# Mutating a nanobody against a YybH family protein

The starting design is a nanobody (VHH) directed at a YybH family protein from Alphaproteobacteria.

Target sequence: MPLMVKDIGPTEDVEAIRNQRRGWKDAFVAKNVEQILSYYAPGDELVSYDIMPPLEYSGLDVYRESWKNFFGAFEGSPGMDNKDLQVKCSGDIAFATNLIRLHGKMSGHDVSMWLRETCCMRKIDGKWLLVHDHVSVPMDLSNGMALTGLTPT

Starting nanobody: QVQLQESGGGLVQAGDSLRLSCTTSGSSLSNYAMGWFRQAPGEEREFGASITTDGSTNYADSVKGRFTISRDNAKNTVYLQMNSLKAEDTAVYYCAAGYILYETGAIFFAYWGQGTQVTVSS

Folding the sequences together gives this model.
């Protein structure tokens, strides 16, 4: 096993952030858009980078619509698995990294793809809220194609 | 980025036919796989039909044989021909554009129209 120095920061904050990530995932599986958005900072502070256009989502209103559309493409409940979640926090700033596996049925097809996820958070009024998140997949430089079939080692 | 607008919805009788249109702007239709989804009141949005950039089609079992998706790239328009309509086809119909996930053949739909209402009375 490699060295398992995964989390950095006060235990209370690390556990609060890990609980928030679990709550977020539960909301995702339930397709509960408003519950998902409750984990994000209010107002216009959010900037989100998805694997699909547009280049960025700025603010909650456009982000809400993107989630409604995303869930609309799934038949039944989507699923999400996590691997190698690490939390690093200091003061009222934190970030978390992991690999996530999106799975479910889309457009008549079973889908399973691993993505890289980074979440950036601020502690606002005692709560750890997302101010930025970023998901991506690697690209094959020889042809410019996204590599959606990679799996963790 | 691509914008989508549906048209052609309305009130029809069971057994009738109806053709929906979806026009694209801001980008060429030829760049996208296209799809039609529907959502009845209180139901989840349901896949109906898709068509790839090269013209391959896929249909949900509930509409196979009755609905036909087609595309006219020169007119930046995708169509859904709905025949033998039933009361259960009553829904808001959404046009969508997306990208093929070549590992599975699935289409990851990134762009959506505002929807058009289809109501089938008995």
């Amino acid at each position: 096993m490699p060295l398992m120095v995964k989390d950095i920061g006060p235990t209370e904050d690390v556990e609060a952030i890990r609980n928030q990530r679990r709550g977020w995932k539960d909301a995702f599986v339930a397709k509960n858009v408003e519950q998902i958005l409750s984990y994000y900072a209010p107002g216009d502070e959010l900037v989100s980078y998805d694997i699909m256009p547009p280049l960025e989502y700025s603010g909650l209103d456009v982000y809400r619509e993107s989630w409604k559309n995303f869930f609309g493409a799934f038949e039944g409940s989507p699923g999400m698995d996590n691997k190698d979640l690490q939390v690093k926090c200091s003061g009222d700033i934190a970030f978390a990294t992991n690999l996530i596996r999106l799975h479910g049925k889309m457009s008549g097809h079973d889908v399973s793809m691993w993505l890289r996820e980074t979440c950036c958070m601020r502690k606002i009024d005692g709560k750890w809220l997302l101010v930025h998140d970023h998901v991506s997949v690697p690209m094959d430089l020889s042809n410019g194609m996204a590599l959606t079939g990679l799996t963790p080692t | 980025q691509v914008q989508l607008q549906e048209s052609g919805g309305g009130l029809v009788q069971a057994g009738d036919s109806l053709r929906l249109s979806c026009t694209t702007s801001g980008s060429s239709l030829s760049n996208y796989a296209m799809g039609w989804f529907r959502q009845a009141p209180g139901e989840e949005r349901e896949f109906g039909a898709s068509i790839t950039t090269d013209g391959s089609t896929n249909y949900a079992d509930s509409v196979k044989g009755r609905f036909t998706i087609s595309r006219d790239n020169a007119k930046n328009t995708v169509y859904l021909q709905m025949n033998s309509l039933k009361a259960e086809d009553t829904a808001v119909y959404y046009c969508a554009a997306g990208y093929i996930l070549y590992e599975t053949g699935a289409i990851f739909f990134a762009y959506w129209g505002q929807g058009t209402q289809v109501t089938v009375s008995s």

Residues are numbered sequentially along each chain, not by an antibody scheme. All structures and binding effects here are computed predictions, with no experiments behind them.

The nanobody docks mainly through CDR3 and its framework. In CDR3, Phe108 rests against target Ile51, Met52, Phe70 and Met106, while Thr104 and Ile107 make backbone hydrogen bonds to target His109 and Ser107. Framework residues Phe37, Arg45 and Trp112 cover the target helix around Gly72 and Ala73, and Glu44 forms a salt bridge with target Lys31. Each trial is compared with the baseline, the best design so far.

## Trial 1: Ala106→His and Phe108→Met

The pair comes out behind in the prediction. His106 adds a hydrogen bond to target His109, but Met108 keeps only Met52 of the phenyl ring's partners, and binder Ile107 loses its backbone bond. These losses may outweigh the gains.

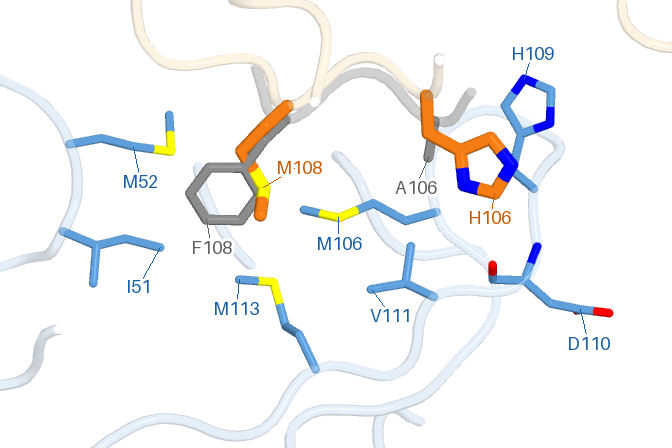
Phe108→Met and Ala106→His near target Met52 and His109, with old side chains gray, new ones orange and target residues blue. The close-ups each come from a single predicted structure, whose polar contacts are dashed; the description keeps to bonds found in a majority of the models.

## Trial 2: Ala106→Gln and Phe108→Trp

These mutations bring a large predicted loss. No reliable pose emerges, so there are no new contacts to read. Both side chains grow, which could crowd target His109 and the patch around Met52.

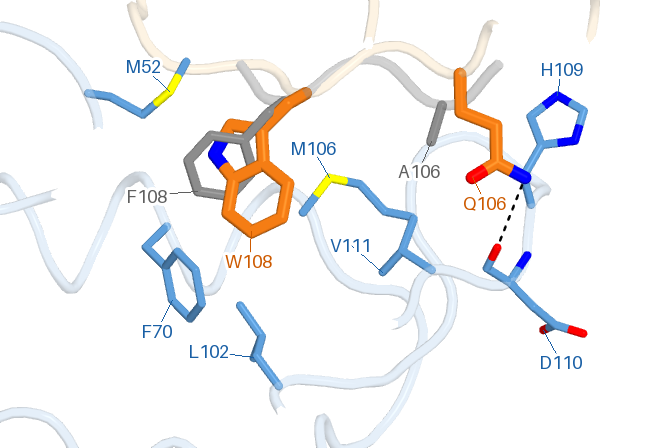
Phe108→Trp and Ala106→Gln near target Met52, Phe70 and His109.

## Trial 3: Tyr99→Arg, Gly105→Ile and Ile107→Ala

The calculation strongly disfavors this set and cannot place it with confidence. A charge replaces the ring that lay on target Met52 and Pro53, and the loop gives up a flexible glycine, but no single cause can be identified.

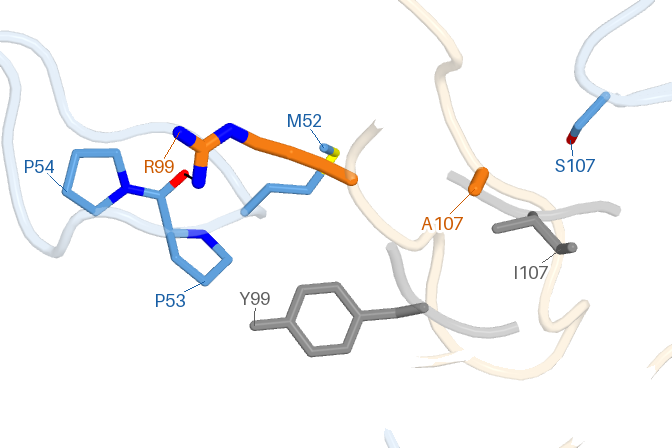
Ile107→Ala and Tyr99→Arg near target Met52, Pro53 and Ser107.

## Trial 4: Tyr102→Pro and Phe109→Pro

Predicted binding is essentially unchanged, and the baseline stays. Pro102 gives up the tyrosine's contact with target Met145, while Pro109 picks up target Ala73 as binder Phe37 loses it. Neither replaced ring appears essential.

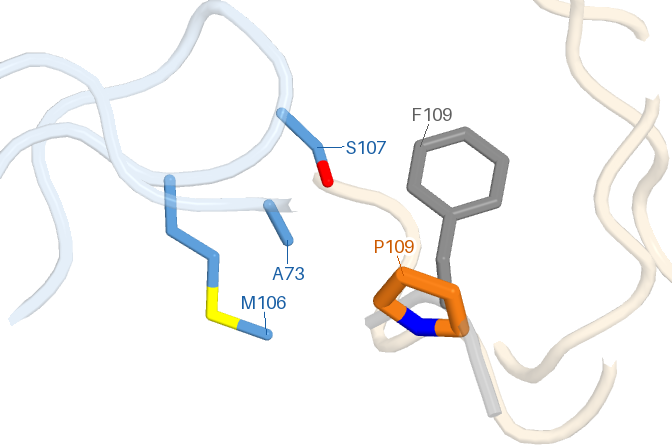
Phe109→Pro near target Ala73, Met106 and Ser107.

## Trial 5: Ala106→Asn, Phe108→Tyr and Phe109→Leu

This variant falls far behind in the prediction, with no dependable pose. Tyrosine would bring a hydroxyl into the nonpolar patch that held Phe108, a plausible cost, though the other mutations may contribute.

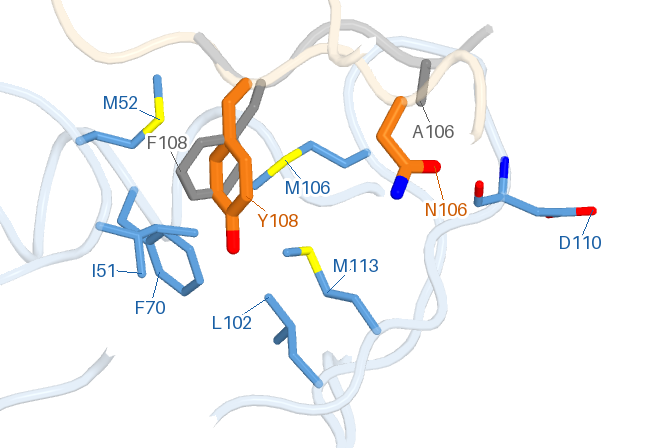
Phe108→Tyr and Ala106→Asn near target Met52, Phe70 and Met106.

## Trial 6: Thr104→His, Ala106→Asn and Phe108→Lys

These changes are predicted to diminish binding sharply, and the docking is again uncertain. Burying a lysine among target methionines would be expensive, although Asn106, shared with the previous trial, is also a suspect.

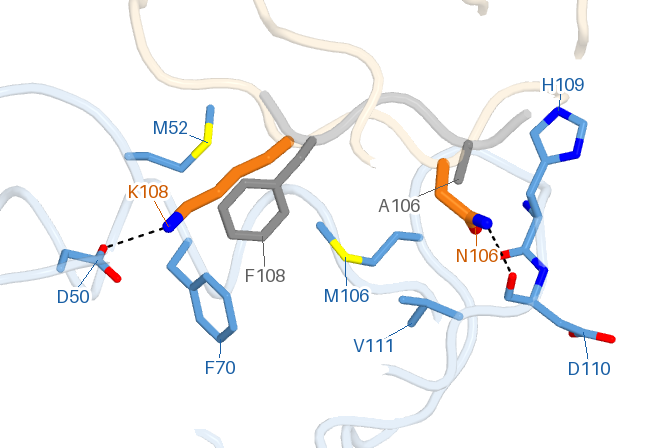
Phe108→Lys and Ala106→Asn near target Asp50, Met52 and Met106.

## Trial 7: Ile100→Glu, Thr104→Ser and Gly105→Arg

The result is a predicted gain, and all three mutations enter the baseline. Arg105 lies against target His109, which glycine only grazed, and Ser104 trades the backbone bond to His109 for contact with target Val111. Position 100 has no stable target contact before or after. The arginine's reach may help, but its effect is not isolated.

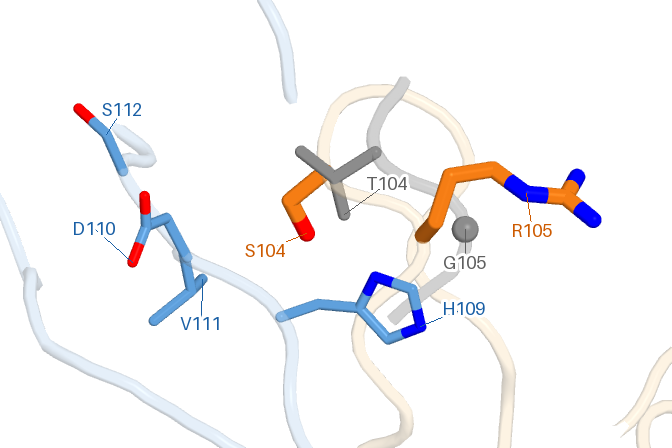
Thr104→Ser and Gly105→Arg near target His109 and Val111.

## Trial 8: Ala106→Ser, Ile107→Val and Tyr111→Trp

This design is predicted to bind more weakly. Ser106 gains hydrogen bonds to the backbone of target Met106 and His109, while Val107 and Trp111 keep their predecessors' contacts with target Ser107 and Pro53. The contacts do not explain the loss.

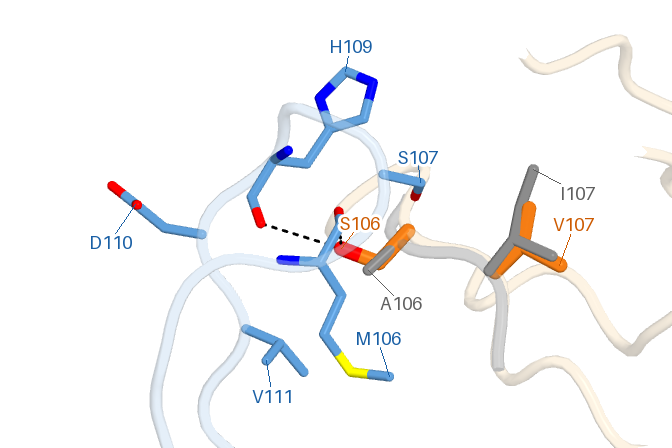
Ala106→Ser and Ile107→Val near target Met106, Ser107 and His109.

## Trial 9: Asn31→Ser and Phe108→Met

The calculation favors this pair, which is carried forward. Met108 touches target Met52 and Met106, just as phenylalanine did in the preceding baseline, and position 31 in CDR1 makes no lasting contact. The gain has no visible cause, but methionine can evidently serve here.

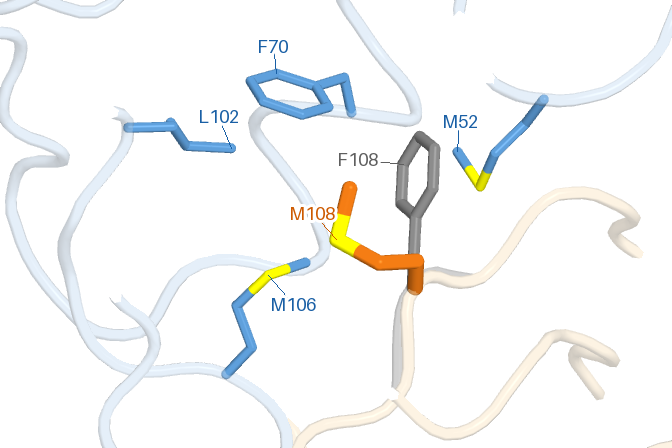
Phe108→Met near target Met52, Phe70, Leu102 and Met106.

## Trial 10: Arg105→Lys and Ile107→Leu

These conservative swaps give a predicted loss. Lys105 still meets target His109, and Leu107 retains the backbone bond to target Ser107 but no longer packs against it. Isoleucine's branching or arginine's flat guanidinium group may fit this loop better.

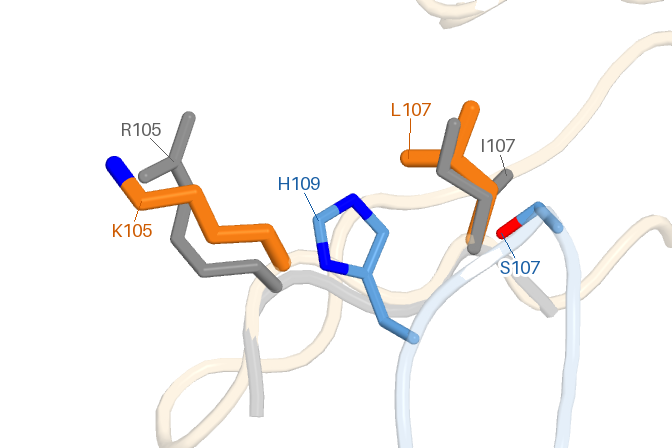
Ile107→Leu and Arg105→Lys near target Ser107 and His109.

## Trial 11: Asn58→Tyr, Phe109→Trp and Tyr111→Ile

The trio comes out behind in the prediction. Trp109 reaches target Ala73 and hydrogen-bonds to Ser107, but the bonds that binder Asn58 and Ile107 made to Ser107 disappear. Tyr58 offers only packing, and Ile111 loses a light touch on target Pro53. The added bulk may not repay the lost bonds.

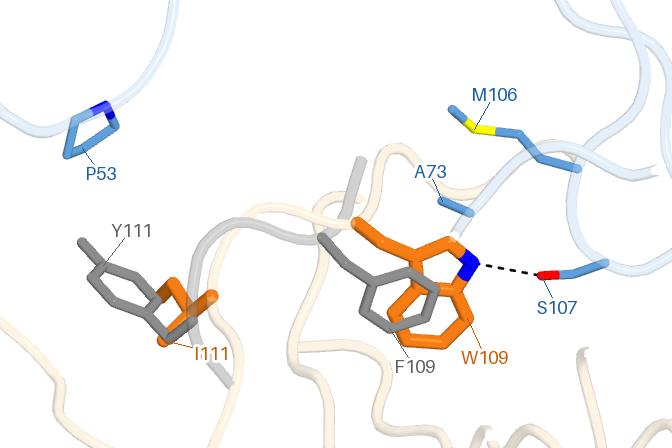
Phe109→Trp and Tyr111→Ile near target Pro53, Ala73 and Ser107.

## Trial 12: Ser104→Lys and Met108→Gln

Binding is predicted to be much weaker, and no trustworthy pose is found. Glutamine is close to methionine in size but polar, so it probably suits target Met52 and Met106 poorly. The long, charged Lys104 could also interfere.

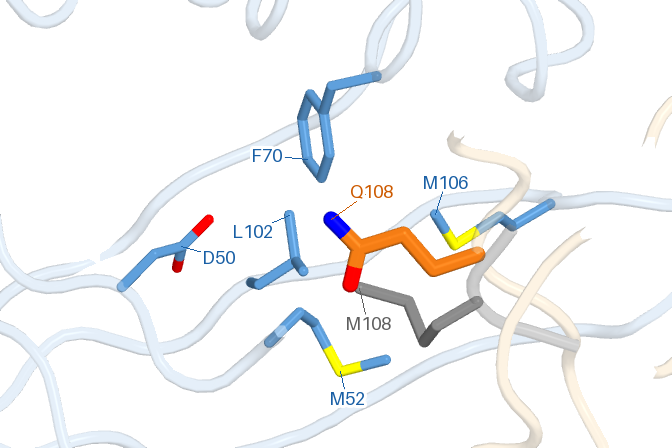
Met108→Gln near target Asp50, Met52 and Met106.

## Trial 13: Leu101→Gln, Tyr102→Pro and Met108→Phe

This set is predicted to boost binding and becomes the baseline. Where leucine made only glancing contact, Gln101 hydrogen-bonds to the backbone of target Ser112 and Thr148 and packs against Met113 and Thr148. The restored Phe108 extends beyond target Met52 and Met106 to Leu102, Val111 and Met113, while Pro102 just brushes Thr148. Binder Glu103 and Ser104 gain bonds to target Gly149 and His109, suggesting that the whole loop seats better.

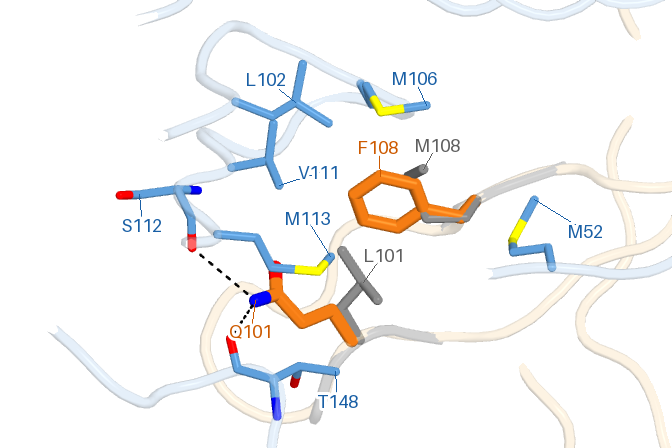
Met108→Phe and Leu101→Gln near target Met52, Ser112, Met113 and Thr148.

## Trial 14: Gln101→Phe, Glu103→Gly and Phe108→Leu

A large predicted loss follows. Phe101 lies on target Met106, Val111 and Met113 but cannot make the amide's hydrogen bonds, and Gly103 lets go of target Thr148 and Gly149. Leu108 touches target Phe70 but loses Leu102, Val111 and Met113. Both polar anchoring and packing may suffer.

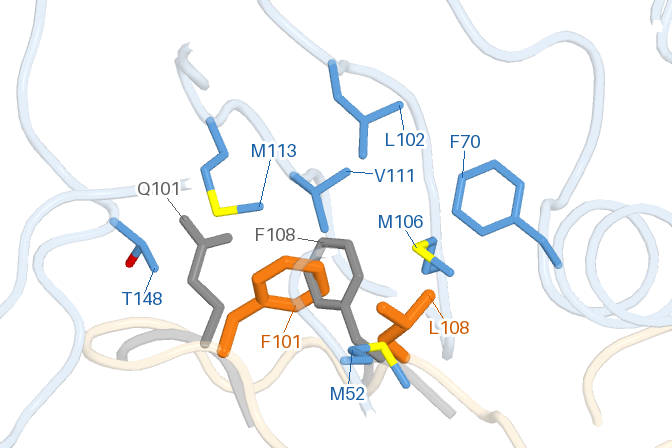
Phe108→Leu and Gln101→Phe near target Met52, Val111, Met113 and Thr148.

## Trial 15: Ser31→Thr, Gln101→Phe and Ala110→Leu

The calculation heavily disfavors this combination. Thr31 makes no steady contact, and Leu110 touches target Met52 as alanine did. Phe101 again forfeits the bonds to target Ser112 and Thr148, making it the likeliest cause, though binder Arg45 also loses its bond to target Asn69.

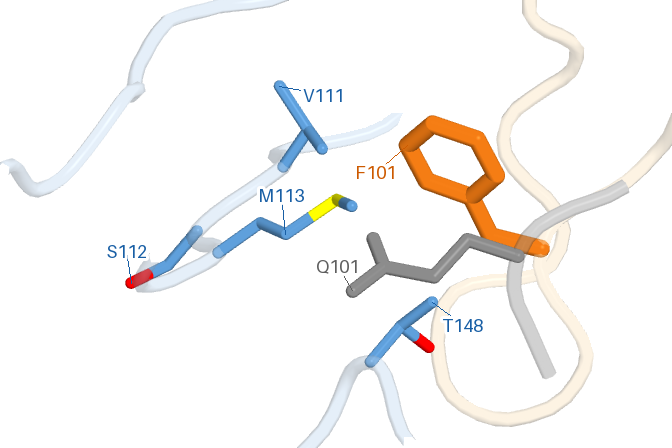
Gln101→Phe near target Val111, Ser112, Met113 and Thr148.

## Trial 16: Gln101→Leu and Ser104→Thr

Restoring these starting residues is predicted to weaken binding greatly. Leu101 only skims target Val111 and Met113, Thr104 lacks the backbone bond to target His109, and binder Glu103 loses its bond to target Gly149. Together with both Phe101 variants, this points to the glutamine's amide as an anchor.

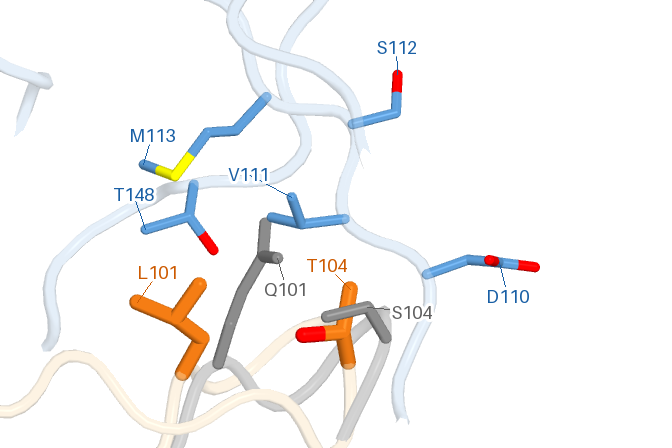
Gln101→Leu and Ser104→Thr near target Asp110, Ser112 and Thr148.

## The resulting design

The best design comes from trial 13. It has a confidently modelled interface and comes out far ahead of the start in the prediction, carrying Asn31→Ser, Ile100→Glu, Leu101→Gln, Tyr102→Pro, Thr104→Ser and Gly105→Arg.

Final nanobody: QVQLQESGGGLVQAGDSLRLSCTTSGSSLSSYAMGWFRQAPGEEREFGASITTDGSTNYADSVKGRFTISRDNAKNTVYLQMNSLKAEDTAVYYCAAGYEQPESRAIFFAYWGQGTQVTVSS

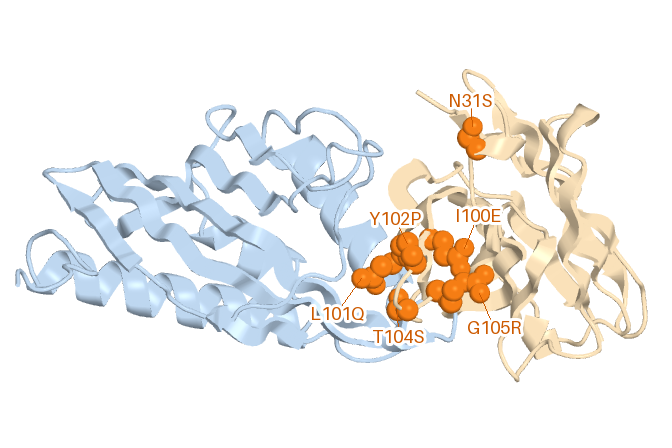
The whole final complex, with the target pale blue, the binder pale orange and side chains that differ from the start as orange spheres.

## What this target wants

Since every trial combines mutations, preferences at single positions are inferences. The predictions favor a hydrophobic side chain at binder position 108, against target Met52, Leu102, Met106, Val111 and Met113. Phenylalanine covers this patch in the best design, and methionine is workable. Beside it, they favor polar anchors: Gln101 for the backbone of target Ser112 and Thr148, and Glu103 for Thr148 and Gly149.

Along target residues 107 to 111, the favored binder has small Ser104 and Ala106, a long Arg105 against His109, and branched Ile107, which joins Asn58 in bonding to Ser107. The framework keeps its hold on the target helix and its salt bridge to target Lys31.

The predictions disfavor variants with tryptophan, tyrosine, lysine or glutamine at binder position 108, with anything larger than alanine at 106, or with leucine or phenylalanine in place of Gln101. Extra hydrogen bonds alone do not ensure a predicted gain.